# Minibinder substitutions against 4a-hydroxytetrahydrobiopterin dehydratase

The target is 4a-hydroxytetrahydrobiopterin dehydratase from Saccharomycetales. Its binding site combines an exposed β-strand edge with the face of a neighbouring helix.

Target sequence: MYNKITKQAAQRLSQADIKTHLTKLPGWTLKDGSITKDFELKDFEKTWSFLNRVAMRSHLWGHHPTILTTYNKVCITLTTHDIGGVSDIDVKLAKRINGYEHD

Starting 70-residue minibinder: MNNSSKKIVSKIEFLSHKGGIYTYELQLGYEDGKRKEFWEVKVSAKSKFEARIQAEAFRNFLINIYLLLQ

A model of the two together, with the target as the first chain:
Amino acid sequence: MYNKITKQAAQRLSQADIKTHLTKLPGWTLKDGSITKDFELKDFEKTWSFLNRVAMRSHLWGHHPTILTTYNKVCITLTTHDIGGVSDIDVKLAKRINGYEHD
Amino acid sequence: MNNSSKKIVSKIEFLSHKGGIYTYELQLGYEDGKRKEFWEVKVSAKSKFEARIQAEAFRNFLINIYLLLQ
Repeated sequence: MYNKITKQAAQRLSQADIKTHLTKLPGWTLKDGSITKDFELKDFEKTWSFLNRVAMRSHLWGHHPTILTTYNKVCITLTTHDIGGVSDIDVKLAKRINGYEHD
Repeated sequence: MNNSSKKIVSKIEFLSHKGGIYTYELQLGYEDGKRKEFWEVKVSAKSKFEARIQAEAFRNFLINIYLLLQ
């Protein structure tokens, strides 16, 4: 399947819906209208591989996180500024990013 | 039909520093004004100079993503 740019309208999630999604998203927590997760990768190679995949998917979906890097540690923070909170796109991207952690 | 790639426009702006973490705003988009987006990138560094080098590397990395995946 092609990697194709796909953009969809964000739908704001209720606190209850966010909480339900987080039970299926290991390591992600809700903080101040955002969801965030800390990743610790094995080494530089794994860290940069992870960052590449995060950035590529974010670009293809037209939705990108705040990224903090510290050597082999990466903190990913997701929110949807237009709606002032966490949306279905944030959760969708968080799930995809979890797939990159041990890939 | 023309199969030309669009040029990428970008700007990097230092926002803040706290505790060795430097925050930058990276503005990226296509020359026709499409996909104008603001990326917030934080880097841990021992100096402002080192932080800027890392942020510039990140900006160049994103430019390539926009160029290749347009």

The binder's third strand pairs with the backbone of target Ile67 and Thr69, while its helix lies against the target helix that carries Trp48, Ala55 and His59. Below, residues belong to the binder unless marked as the target's. All structures and effects on binding are computed, and none has been tested experimentally.

## Ser5→Gly

Ser5→Gly leaves predicted affinity about the same, so the starting design is kept. Neither residue makes a lasting target contact from this loop.

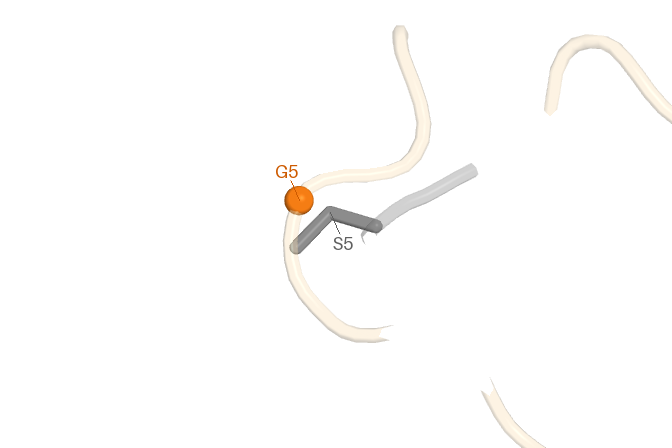
Ser5→Gly, with the old side chain gray and the new residue orange; target residues, blue in other close-ups, are too distant to appear. In every panel, a dashed line is a polar contact in that particular model; the discussion ignores those that don't recur across predictions.

## Leu69→Phe

The calculation is essentially indifferent to Leu69→Phe, and leucine stays. Both loop residues touch target Met56 and Leu60 and form a backbone hydrogen bond to target His59. Phenylalanine gives up packing against that histidine, but the hydrophobic patch appears to accommodate its ring.

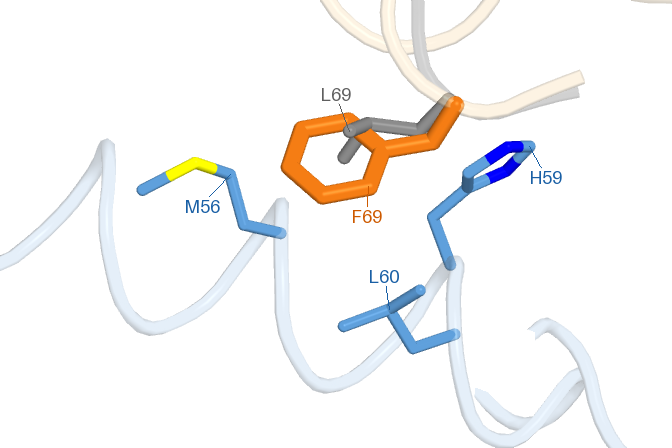
Leu69→Phe beside target Met56, His59 and Leu60.

## Glu40→Arg and Ile65→Arg

Together, Glu40→Arg and Ile65→Arg are expected to reduce affinity greatly. Glu40, on the pairing strand, hydrogen-bonds to target Thr66, and Ile65, on the helix, rests against target Ala55, Met56 and His59. The mutant cannot be placed reliably on the target. Burying a charge at position 65 may be costly, though either substitution could be responsible.

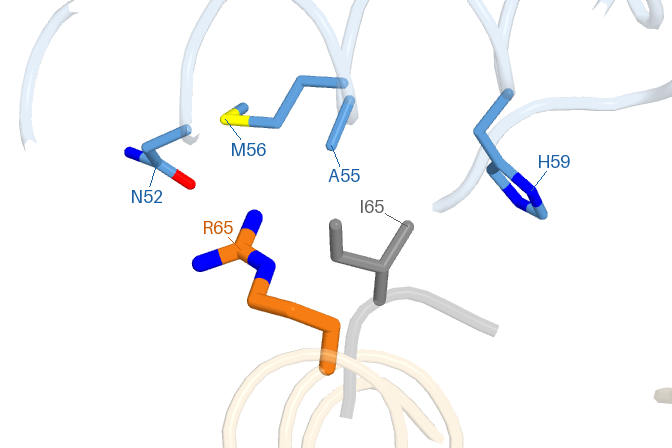
Ile65→Arg with target Asn52, Ala55, Met56 and His59.

## Ser44→Lys and Leu68→Phe

With Ser44→Lys and Leu68→Phe, the modelled interaction gets stronger, and this mutant becomes the best design so far. Lys44 keeps serine's contact with target Thr70, although the strand's backbone hydrogen bond to target Thr69 is absent from this model. Helix position 68 has no consistent target contact before or after. The contacts do not explain the gain.

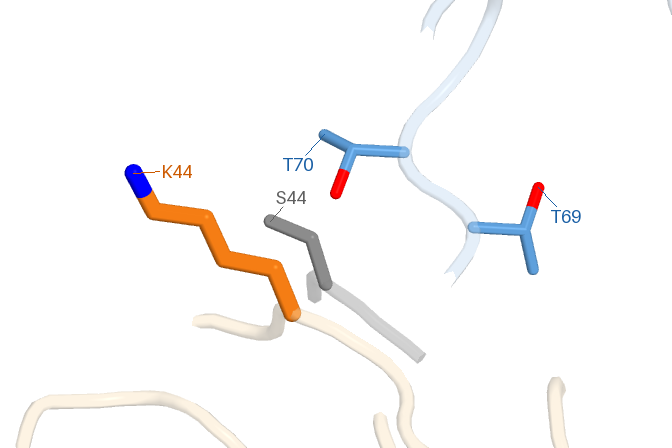
Ser44→Lys next to target Thr69 and Thr70.

## Lys44→Leu and Phe58→Tyr

The calculation strongly disfavors Lys44→Leu with Phe58→Tyr. Beforehand, Lys44 touches target Thr70 and helix residue Phe58 touches target Ile67; afterwards, no dependable binding geometry emerges. Tyrosine may push a hydroxyl into nonpolar surroundings, but its effect cannot be separated from leucine's.

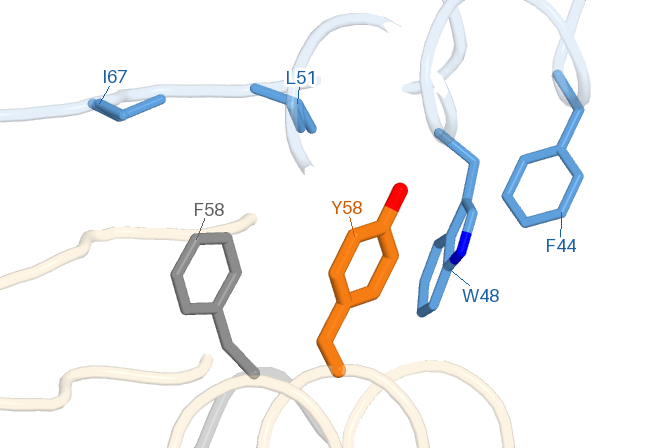
Phe58→Tyr among target Phe44, Trp48, Leu51 and Ile67.

## Phe61→Tyr and Gln70→Tyr

A large loss of affinity is expected from Phe61→Tyr plus Gln70→Tyr. Phe61 reaches from the helix to target Trp48, Asn52 and Ala55, whereas the terminal Gln70 has no stable partner. The mutant's placement is uncertain, so a poorly accommodated hydroxyl at position 61 is only one possible cause.

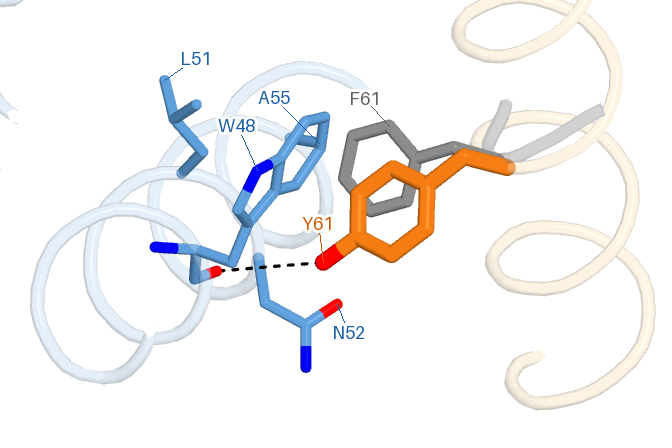
Phe61→Tyr facing target Trp48, Leu51, Asn52 and Ala55.

## Glu40→Ser and Ile65→Leu

Combining Glu40→Ser and Ile65→Leu makes the modelled interaction much weaker, with no trustworthy arrangement of the complex. Serine may be too short to reproduce glutamate's contacts with target Thr66, or leucine's different branching may fit poorly against target Ala55, Met56 and His59.

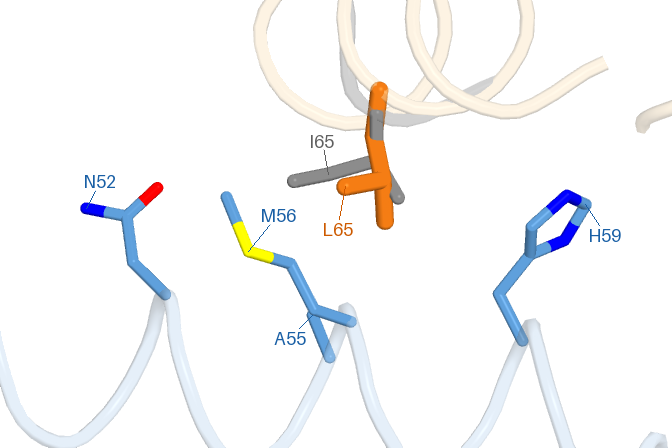
Ile65→Leu with target Asn52, Ala55, Met56 and His59.

## Glu37→Lys

Glu37→Lys alone is heavily disfavored by the calculation. Glu37 lies against target His64 from the loop before the pairing strand, and the mutant has no well-defined docking position. Reversing the charge plausibly upsets the local electrostatics.

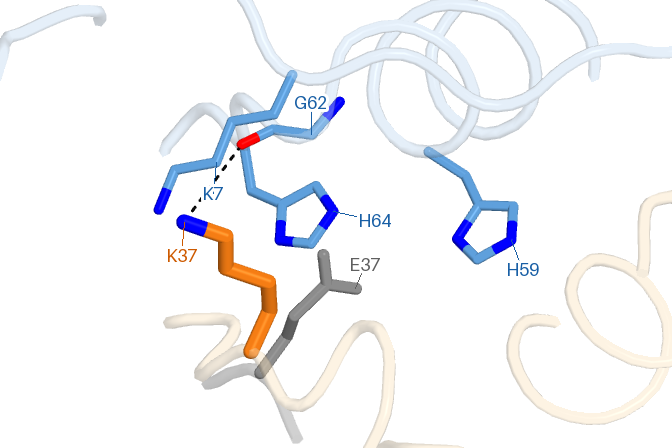
Glu37→Lys near target Lys7, His59, Gly62 and His64.

## Gln70→Asp

Gln70→Asp is expected to enhance affinity greatly and joins Lys44 and Phe68 in the best design so far. Glutamine has no persistent contact, and aspartate only grazes target Leu60. Elsewhere, Trp39, Val41 and Val43 gain packing against target Pro65, Ile67 and Thr69, respectively, while hydrogen bonds from Arg35 to target His59 and from Glu40 to target Thr66 disappear. The benefit may therefore come indirectly, from a reseated strand.

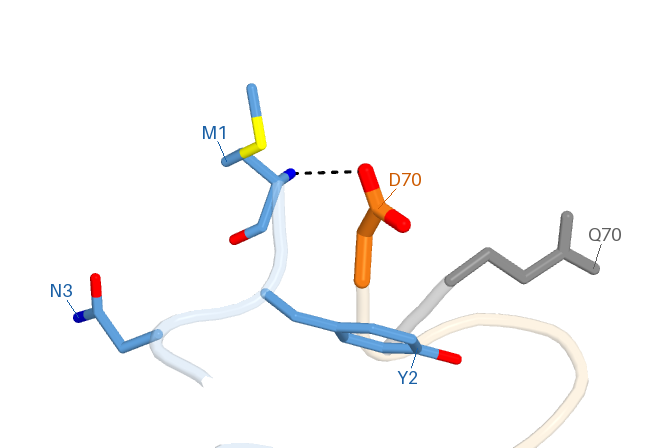
Gln70→Asp with target Met1, Tyr2 and Asn3.

## Leu69→Ile

The modelled interaction gets weaker with Leu69→Ile, so leucine is retained. Isoleucine keeps the contacts with target Met56 and Leu60 and adds packing and a backbone hydrogen bond to target His59. These contacts leave the decline unexplained, though β-branching may suit this loop less well than leucine or phenylalanine does.

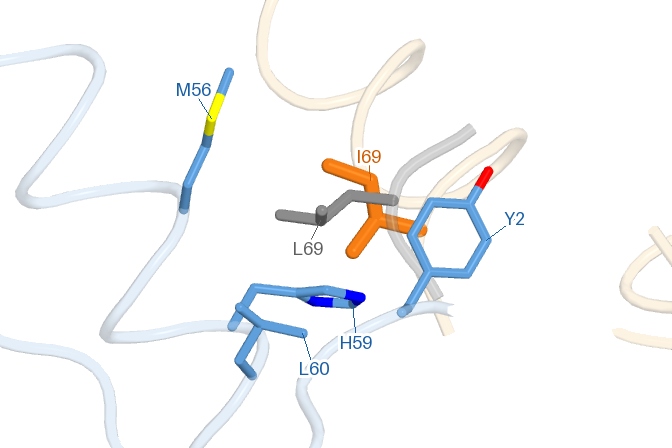
Leu69→Ile beside target Tyr2, Met56, His59 and Leu60.

## Lys42→Arg

Lys42→Arg is expected to reduce affinity sharply. Both residues pair with the backbone of target Ile67 and Thr69 and lean on target Leu68. Trp39 gains a hydrogen bond to target His64 but loses contact with target Ile67, while Ala57 parts from target Trp48 and Leu69 from target Leu60. Despite conserving charge, the substitution may loosen packing elsewhere.

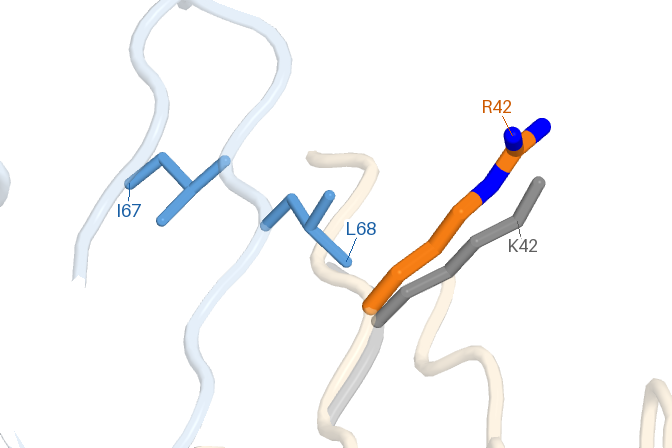
Lys42→Arg across from target Ile67 and Leu68.

## Lys42→Ile and Glu50→Val

The mutant carrying Lys42→Ile and Glu50→Val is strongly disfavored by the calculation. Ile42 preserves the strand pairing and the contact with target Leu68, but valine cannot replace the hydrogen bond from helix residue Glu50 to target Tyr71. Leu69 also loses target Leu60, while Glu40 gains packing against target Thr66. The missing hydrogen bond may contribute, although neither substitution is tested alone.

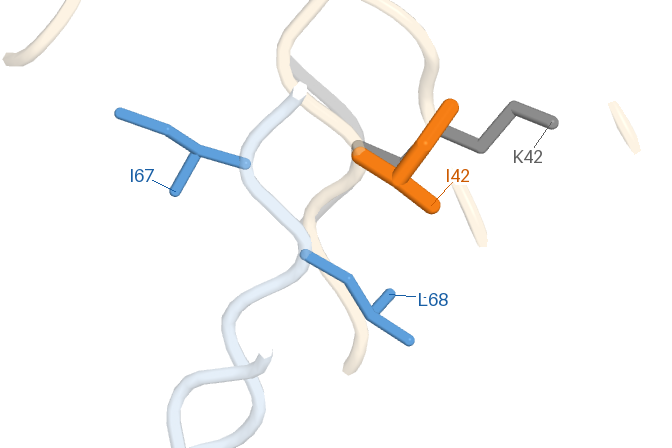
Lys42→Ile across from target Ile67 and Leu68.

## Trp39→Phe and Ile65→His

Introducing Trp39→Phe with Ile65→His greatly weakens the modelled interaction. Trp39 bridges the target's helix, loop and strand, touching its Ala55, Ser58, His64, Pro65 and Ile67, and Ile65 covers the adjoining helical surface. The mutant yields no reliable complex. A smaller ring could leave a gap, and histidine could be too polar to replace isoleucine.

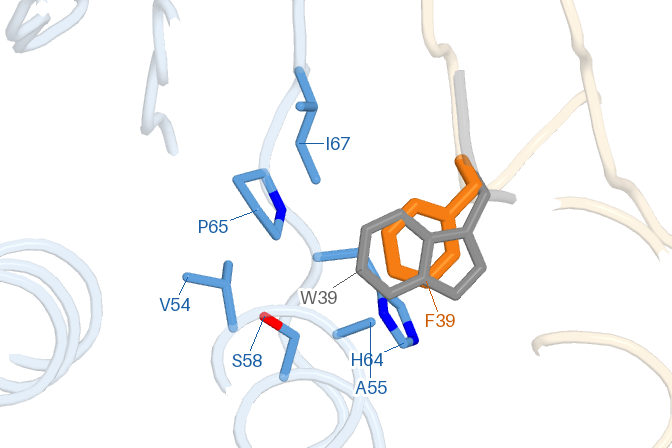
Trp39→Phe among target Val54, Ala55, Ser58, His64, Pro65 and Ile67.

## Ala57→Val and Phe61→Met

The calculation favors Ala57→Val with Phe61→Met, and both are carried into the best design so far. Valine keeps alanine's contact with target Trp48 and offers more nonpolar surface. In the preceding model Phe61 touches only target Asn52 and Ala55, whereas methionine also reaches target Trp48. Together, added bulk and a flexible chain may help the two helices fit.

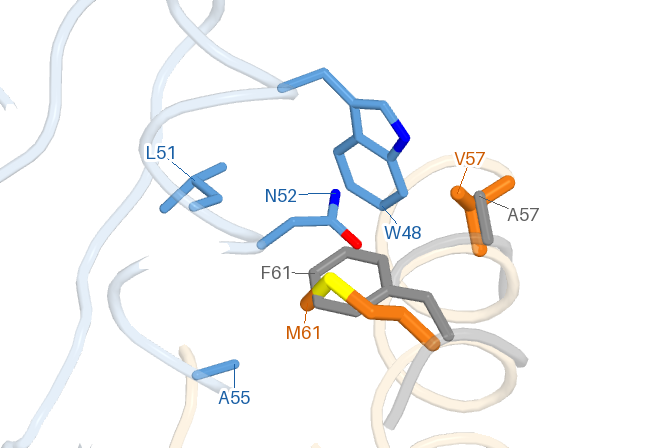
Ala57→Val and Phe61→Met facing target Trp48, Leu51, Asn52 and Ala55.

## Val41→Leu and Lys46→Ile

Affinity is expected to fall steeply with Val41→Leu and Lys46→Ile. Strand position 41 still touches target Ile67, while loop position 46 keeps its backbone hydrogen bond to target Tyr71 but stops packing against it. Phe38 gains contact with target His64, yet Glu37 loses its backbone hydrogen bond there, Lys36 leaves target His81, and Phe58 leaves target Ile67. Either substitution could drive this wider shift.

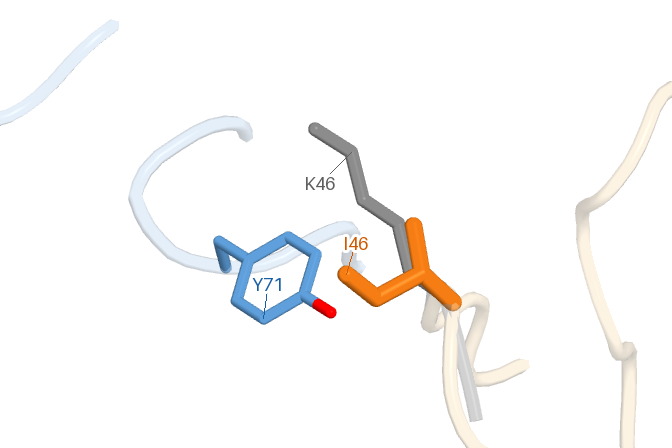
Lys46→Ile beside target Tyr71.

## Lys44→Gly

Lys44→Gly leaves the modelled interaction about as strong, and lysine remains. Glycine retains the backbone hydrogen bond to target Thr69 that Lys44 now makes, but loses packing against target Leu68 and Thr70. New contacts may compensate: Ile21 meets target Thr70, Glu50 packs against target Tyr71, and Phe58 trades target Ile67 for target Thr69.

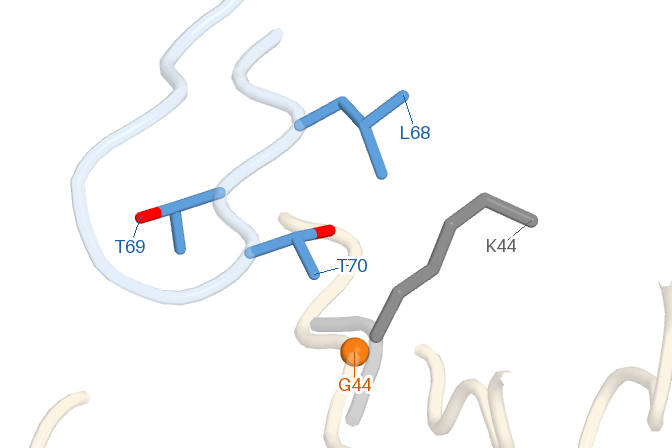
Lys44→Gly next to target Leu68, Thr69 and Thr70.

## Final design and target preferences

The best design overall carries Ser44→Lys, Ala57→Val, Phe61→Met, Leu68→Phe and Gln70→Asp. Its interface is modelled with confidence, and the calculation favors it over the start by a wide margin.

Final sequence: MNNSSKKIVSKIEFLSHKGGIYTYELQLGYEDGKRKEFWEVKVKAKSKFEARIQAEVFRNMLINIYLFLD

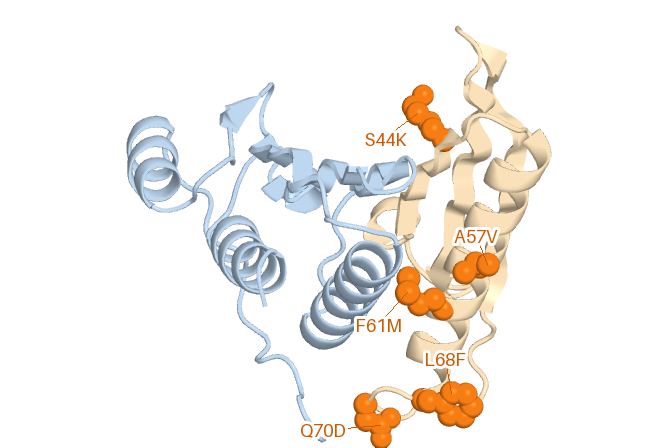
The final complex, with the target pale blue, the binder pale orange and side chains that differ from the start as orange spheres.

The predictions favor a binder strand whose backbone at positions 40, 42 and 44 pairs with target Ile67 and Thr69, supported by a large aromatic at 39 and a compact valine at 41. Lysine is preferred to arginine at 42, while the side chain at 44 appears dispensable. Against the target helix, they favor nonpolar Val57, Phe58, Met61 and Ile65, with Tyr66 against target His59 and leucine or phenylalanine at 69.

Around the rim, the favored design has a salt bridge from Lys36 to target Asp82, Glu37 beside target His64, a hydrogen bond from Glu50 to target Tyr71, and aspartate at 70. The clearest choices to avoid are lysine at 37, arginine at 42 and isoleucine at 69. A smaller ring at 39, tyrosine at 58 or 61, and replacements for Ile65 also look unfavorable, although that evidence comes only from paired substitutions.